User: The target is a mannose-6-phosphate isomerase of the cupin superfamily. Where does this 72-residue minibinder sit on it?

Target: MSDEPLDLSKALASFDALWSPRIVTRVNDYDVRVAKVEGDYMWHVHDDTDEFFLVLDGELRIFLRDDAGERAVVLPRGSVFTVPRGTEHKPSAPTGASILLFEPTGTLTVGDRHEEVPDHVDATTGHPLES

Starting design: QHMSPAKIQRQIRMLKKIIRYVKRELKKARKQLKAAKGSGDKWEQRAAQRLIRRFERKLAYNEEKLRELQAQ

This is the structural model for those sequences.
């Protein structure tokens, strides 16, 4: 880890890939990740980890579903939301967003259980920042 | 429900990529545990053990899913 503060705007500017979180720092055994997102992700679930979202720019929507049906939460810039573990969800950003994620190191981007993974989706535990 | 043969093969290819990736990460996590035991760092031992358990669960799930799709 760098012993200098990291500028999140510069970190986000350093990559173009969508839905491909970069690890910017760690706190204990948790990653702080940032991602650029646009369009729809797939429905997925993390069985043993909550997933924290903070919207840095743009607007994020998170579709959630359970036995009672499907709902959505809308996250404008500056808002936070935690998807509880075991909750099936689909993030969506029709007009794009930059987001910050906070989750345990080793959390797989596609989740523990998921619908068909599109060919372009990068199934990783996060990339280090380039440079 | 029904998946076309082409969709089944695409999903199989993706599951194989996930399994290969998870196996590499599991190997790294086991090395991390060994190093933490050597240094006596109990916090790192517990962190590595949590990571190993997480990847073992992911591996088991994806390998079972692969077997199910290959049986179709």

Expert: The site is almost all loops, around target residues 28–29, 47–49 and 104–126, with many acidic side chains. The binder lays two helices across it: the first carries Q11, I18 and Y21, and the second W43, L51, F55 and several basic residues. Every structure and binding outcome here comes from computation rather than experiment. Each trial is compared with the working design, the best one so far.

User: The first trial is K58->M. On the binder's second helix, K58 lies against target L108 and forms a salt bridge with D112. What happens?

Expert: The variant is expected to be a stronger binder and becomes the working design. M58 touches target T107 and L108, and binder Y61 gains contact with target H114. The salt bridge is gone, so this spot may prefer an uncharged side chain.

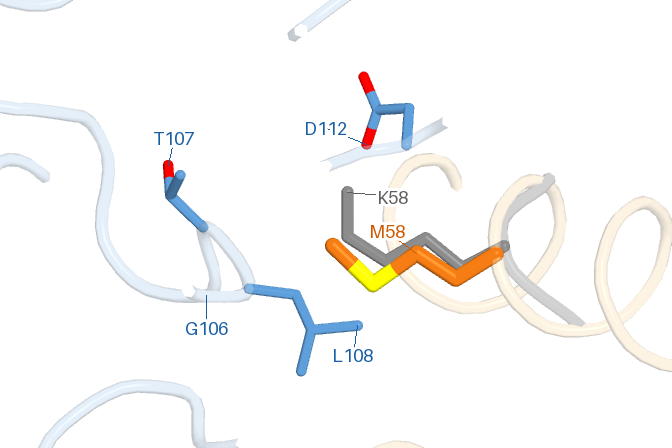
K58->M, with the old side chain gray, the new one orange, and target T107, L108 and D112 blue. The close-ups each come from a single predicted structure, whose polar contacts are dashed; the text goes by what most predictions agree on, which may be fewer bonds.

User: Binder L51, on the same helix, rests on target T105. What about L51->F?

Expert: A far weaker binder is expected, with no reliable placement on the target. The rigid ring may be too bulky to fit against this loop.

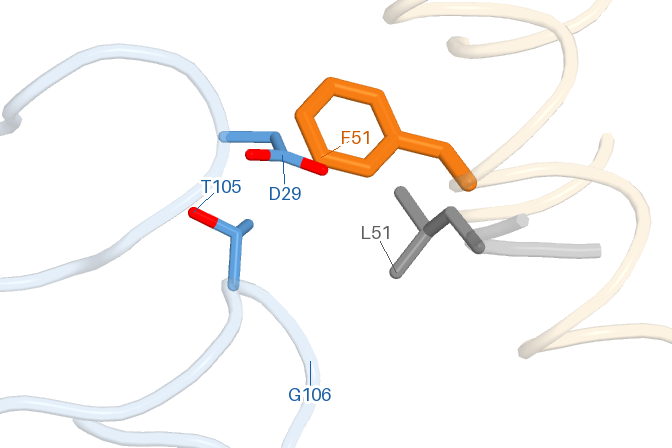
L51->F beside target D29, T105 and G106.

User: And R54->N? This second-helix arginine hydrogen-bonds to the backbone of target T105 and touches G106.

Expert: It is expected to be a weaker binder. N54 makes no lasting contact, and binder M58 loses target T107. Asparagine is probably too short to reach that backbone.

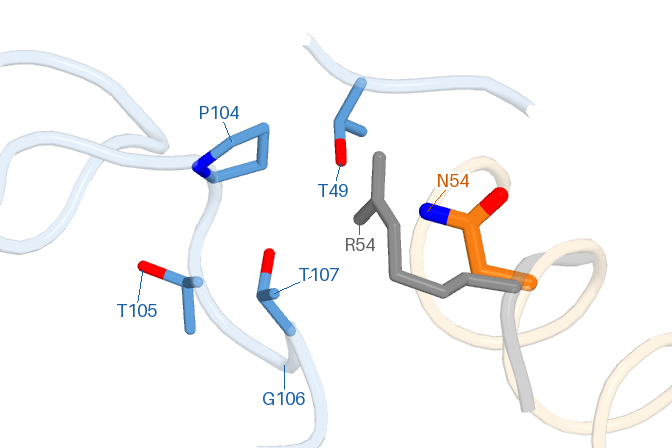
R54->N near target T105, G106 and T107.

User: On the first helix, K7 lies against target E116 in a salt bridge. What does K7->E do?

Expert: Predicted binding is about the same, so the working design keeps K7. E7 has no stable partner on the target, suggesting that this salt bridge adds little.

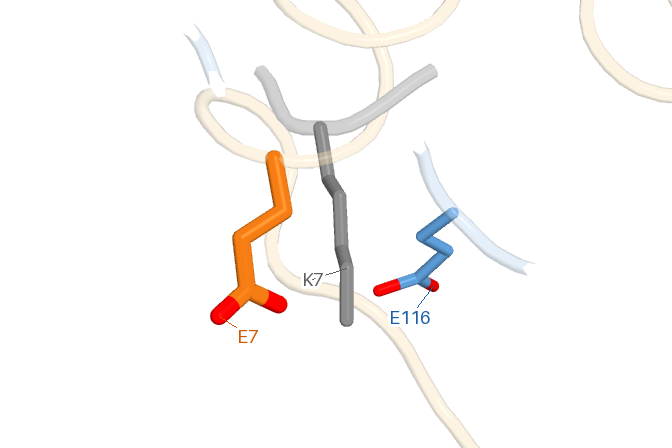
K7->E with target E116.

User: What about M3->L/K7->E/E25->D? Besides K7's salt bridge, binder M3, in a loop, grazes target E116, and first-helix E25 grazes target T125.

Expert: Together they are expected to make a weaker binder. L3 rests on target E116, E7 disengages, and D25 hydrogen-bonds to target T125. Binder R10 and I18 gain contacts, but M14 loses target D119, and Y21 loses its hydrogen bonds to target T125. D25 may compete with Y21, though no single substitution can be blamed.

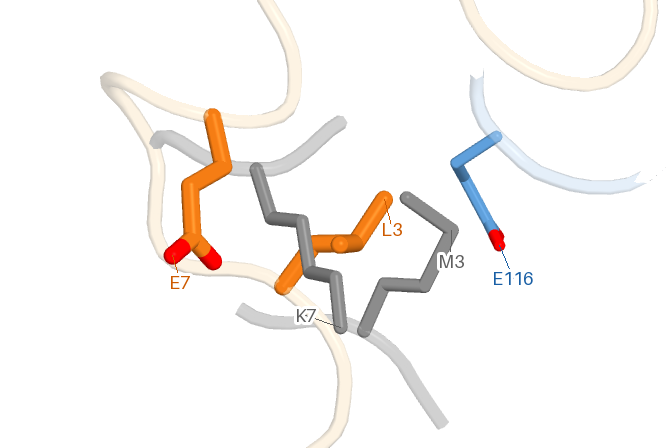
M3->L/K7->E with target E116.

User: Binder I18, in the first helix, sits on target A123. How does I18->V fare?

Expert: The expectation is a much weaker binder, without a dependable bound arrangement. Valine is only one carbon smaller, so close nonpolar packing probably matters here.

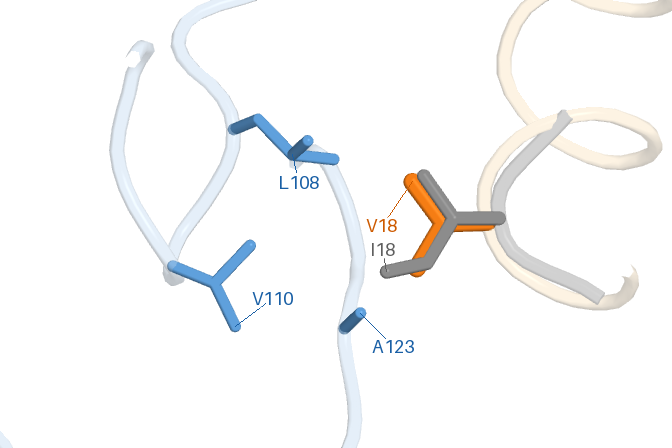
I18->V among target L108, V110 and A123.

User: What if R54->T replaces the arginine that meets target T105 and G106?

Expert: That design is expected to be a far weaker binder, and its position on the target is uncertain. Both short replacements suggest a need for arginine's reach, and threonine's branching may also unsettle the helix.

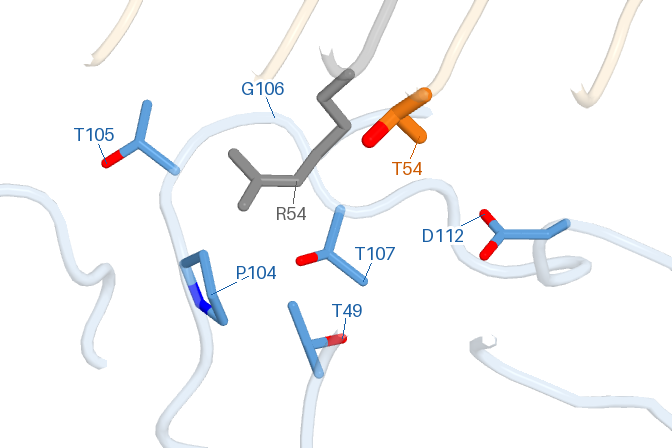
R54->T near target P104, T105 and G106.

User: Next is S39->G/A47->R/M58->Q. First-helix S39 has no regular target contact, second-helix A47 touches target D29, and M58 touches target T107 and L108.

Expert: An equally strong binder, roughly, is expected, and the set is not kept. G39 stays clear, R47 touches target D29, and Q58 contacts target L108 and hydrogen-bonds to D112. Binder R54 adds a salt bridge with target D48. These additions may be minor, or offset by costs such as glycine's flexibility.

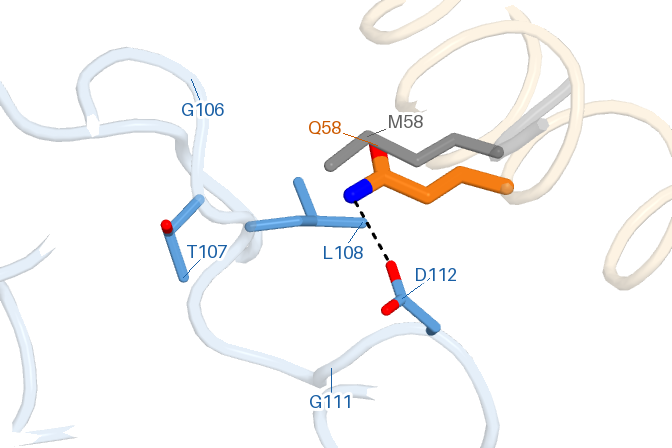
M58->Q beside target T107, L108 and D112.

User: Binder E25 only brushes target T125. Does E25->S matter?

Expert: It is expected to give a weaker binder. No trustworthy bound structure emerges, and the loss of so faint a contact does not explain the result.

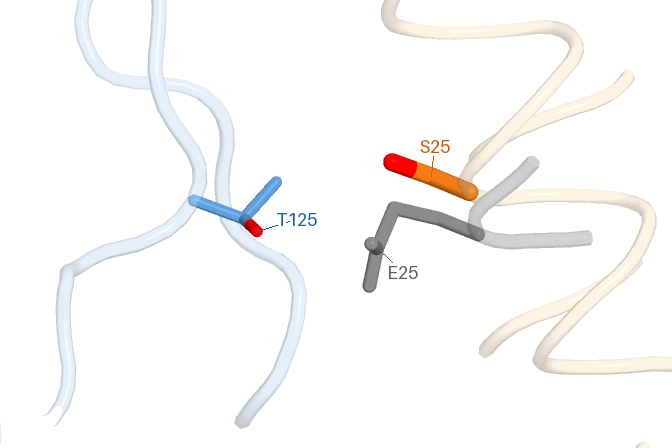
E25->S with target T125.

User: First-helix R13 forms a salt bridge with target D119. What about R13->K?

Expert: Expected binding is essentially unchanged, and R13 stays. K13 holds no steady contact, so this charge pair seems dispensable.

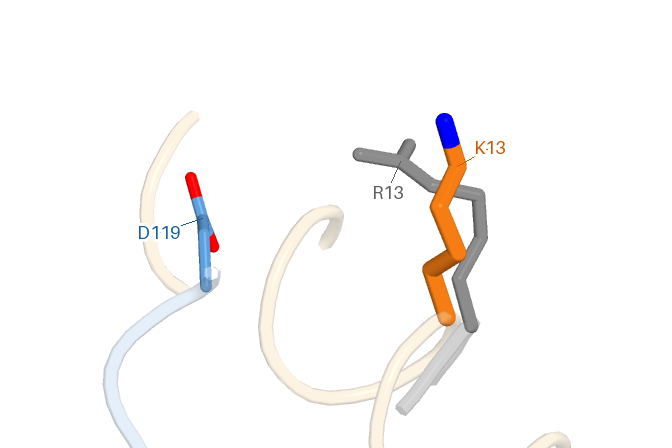
R13->K with target D119.

User: And M58->N, replacing the methionine against target T107 and L108?

Expert: This is expected to be a far stronger binder, and it becomes the working design. N58 still touches target L108 and hydrogen-bonds to D112. Binder V22 also gains target L108, while M14 loses target D119 and Y21 loses a hydrogen bond to target T124. Glutamine bonded to D112 too, so asparagine's shorter length may let the helices seat better, although glutamine was tried only alongside other substitutions.

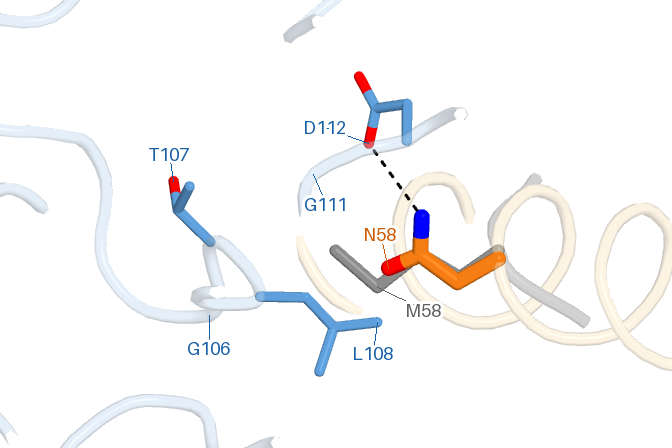
M58->N beside target T107, L108 and D112.

User: Consider R20->K/A48->L/F55->Y. First-helix R20 and second-helix A48 lack stable target contacts, while F55 lies on target G106 and T125.

Expert: A weaker binder is expected. K20 and L48 remain unengaged, Y55 keeps the same partners, and binder A47 and L51 gain target D29 and G106, respectively. These contacts neither explain the decline nor single out a substitution.

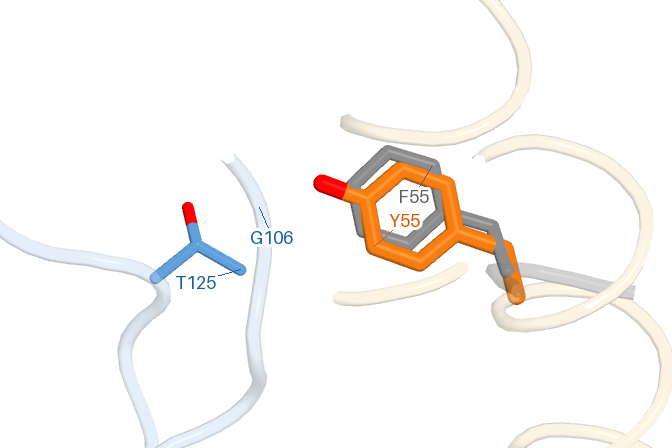
F55->Y with target G106 and T125.

User: Binder Y21 touches target L108, T124 and T125, hydrogen-bonding to T125's side chain and backbone. What does Y21->L do?

Expert: The variant is expected to bind about as well, and is not carried forward. L21 touches only target T124, while binder Q11 gains packing against target V117. The tyrosine's hydrogen bonds appear replaceable, at least with a nonpolar side chain here.

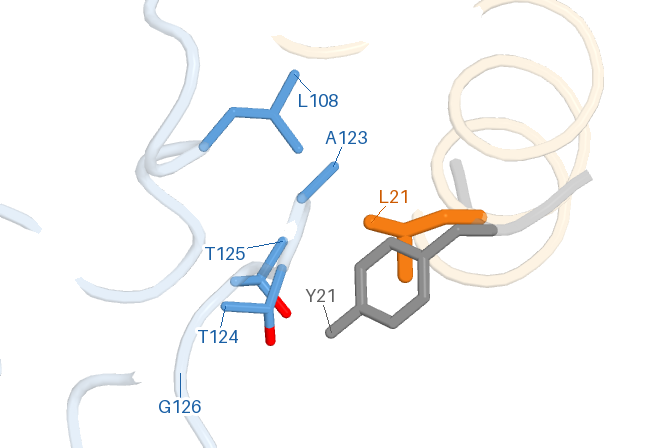
Y21->L near target L108, T124 and T125.

User: What about Q11->L/Y21->R/R50->Q? Y21 has those same partners, Q11 touches target E116 and hydrogen-bonds to V117's backbone, and second-helix R50 pairs with target D29.

Expert: The combination is expected to be a much weaker binder, with no convincing fit to the target. Losing Q11's backbone bond or putting a charge beside target L108 could be responsible, but the effects cannot be separated.

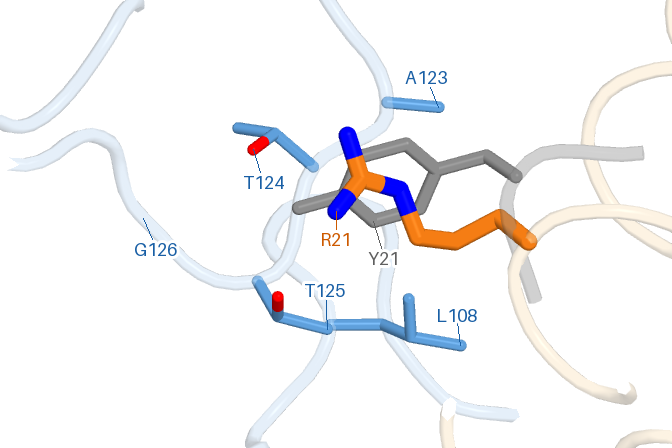
Y21->R near target L108, T124 and T125.

User: First-helix V22 leans on target L108. How does V22->I compare?

Expert: Little change in binding is predicted, so V22 remains. I22 also meets target L108, while binder M14 loses target V117. There seems to be room for the extra carbon but no net benefit.

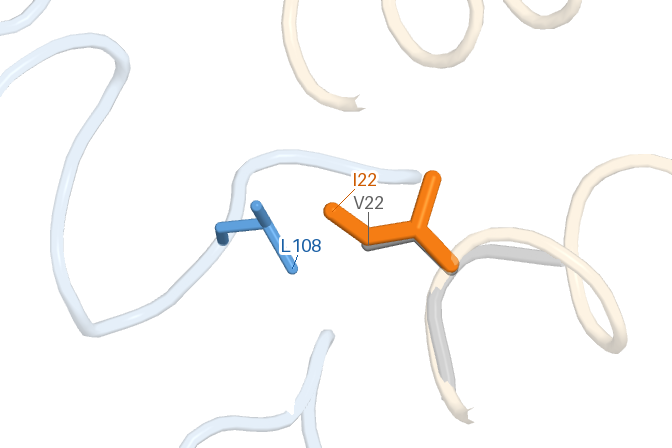
V22->I with target L108.

User: And R50->F, at the binder's salt bridge with target D29?

Expert: A comparable binder is expected, and R50 is retained. F50 only skims target T49 and P104, but binder R54 gains hydrogen bonds to target T49 and T107, perhaps making up for the lost bridge.

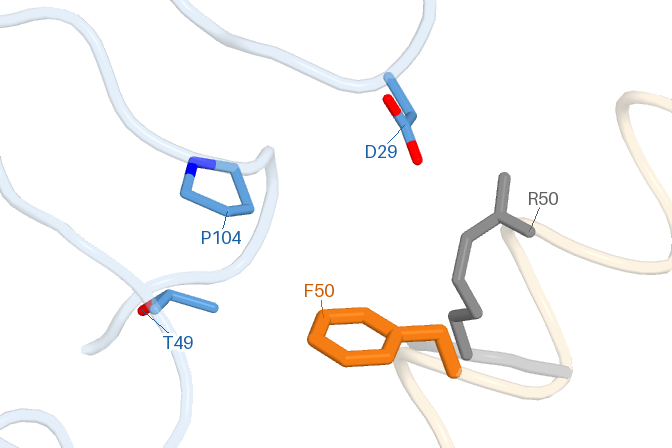
R50->F among target D29, T49 and P104.

User: What about K31->A/R57->K/N62->E? First-helix K31 has no steady target partner. On the second helix, R57 forms a salt bridge with target D48, and N62 hydrogen-bonds to target H114.

Expert: The result is expected to be a stronger binder and becomes the working design. A31 stays off the interface, K57 forms salt bridges with both target D47 and D48, and E62 adds packing to the hydrogen bond with target H114. Binder Y21 regains its bond to target T124 and L51 touches target T105, while M14 loses target V117. Better charge pairing and a closer fit at H114 are plausible reasons, but none of the three substitutions was tried alone.

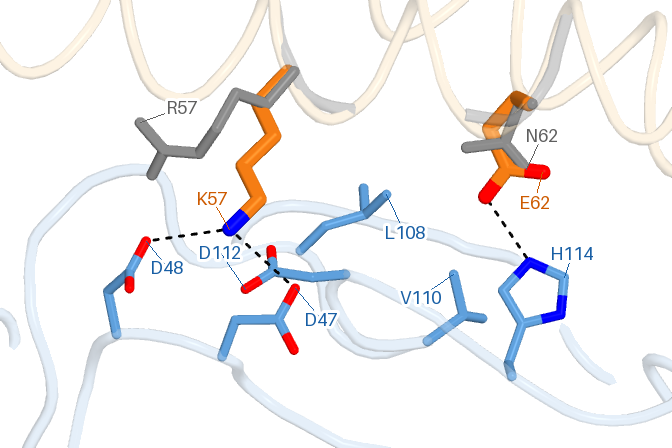
R57->K/N62->E with target D47, D48 and H114.

User: Which design comes out best overall?

Expert: The one carrying K31->A/R57->K/K58->N/N62->E relative to the start. It is expected to be a far stronger binder than the starting design, and its interface is predicted with confidence.

Final design: QHMSPAKIQRQIRMLKKIIRYVKRELKKARAQLKAAKGSGDKWEQRAAQRLIRRFEKNLAYEEEKLRELQAQ

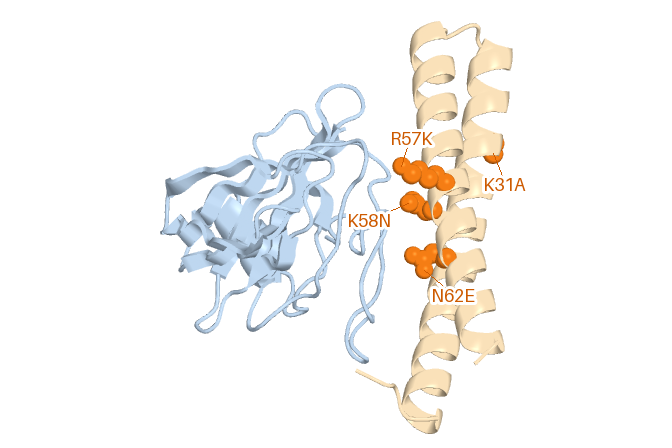
The whole final complex, with the target pale blue, the binder pale orange, and side chains that differ from the start as orange spheres.

User: So what does this target want from a binder?

Expert: The predictions favor a close fit along target residues 105–125. The clearest preference is asparagine at binder position 58, a short, neutral side chain that touches target L108 and hydrogen-bonds to D112. They also favor isoleucine at 18 against target A123, leucine at 51 against target T105, and a long arginine at 54 to reach that threonine's backbone. Binder K57 by target D47 and D48, and E62 by target H114, are supported only as a group with A31.

Other binder positions look more forgiving: 21 accepts tyrosine or leucine, 22 accepts valine or isoleucine, and the salt bridges from 7, 13 and 50 can each be given up. The predictions argue against shortening I18 or R54, putting phenylalanine at 51, or replacing E25 with serine.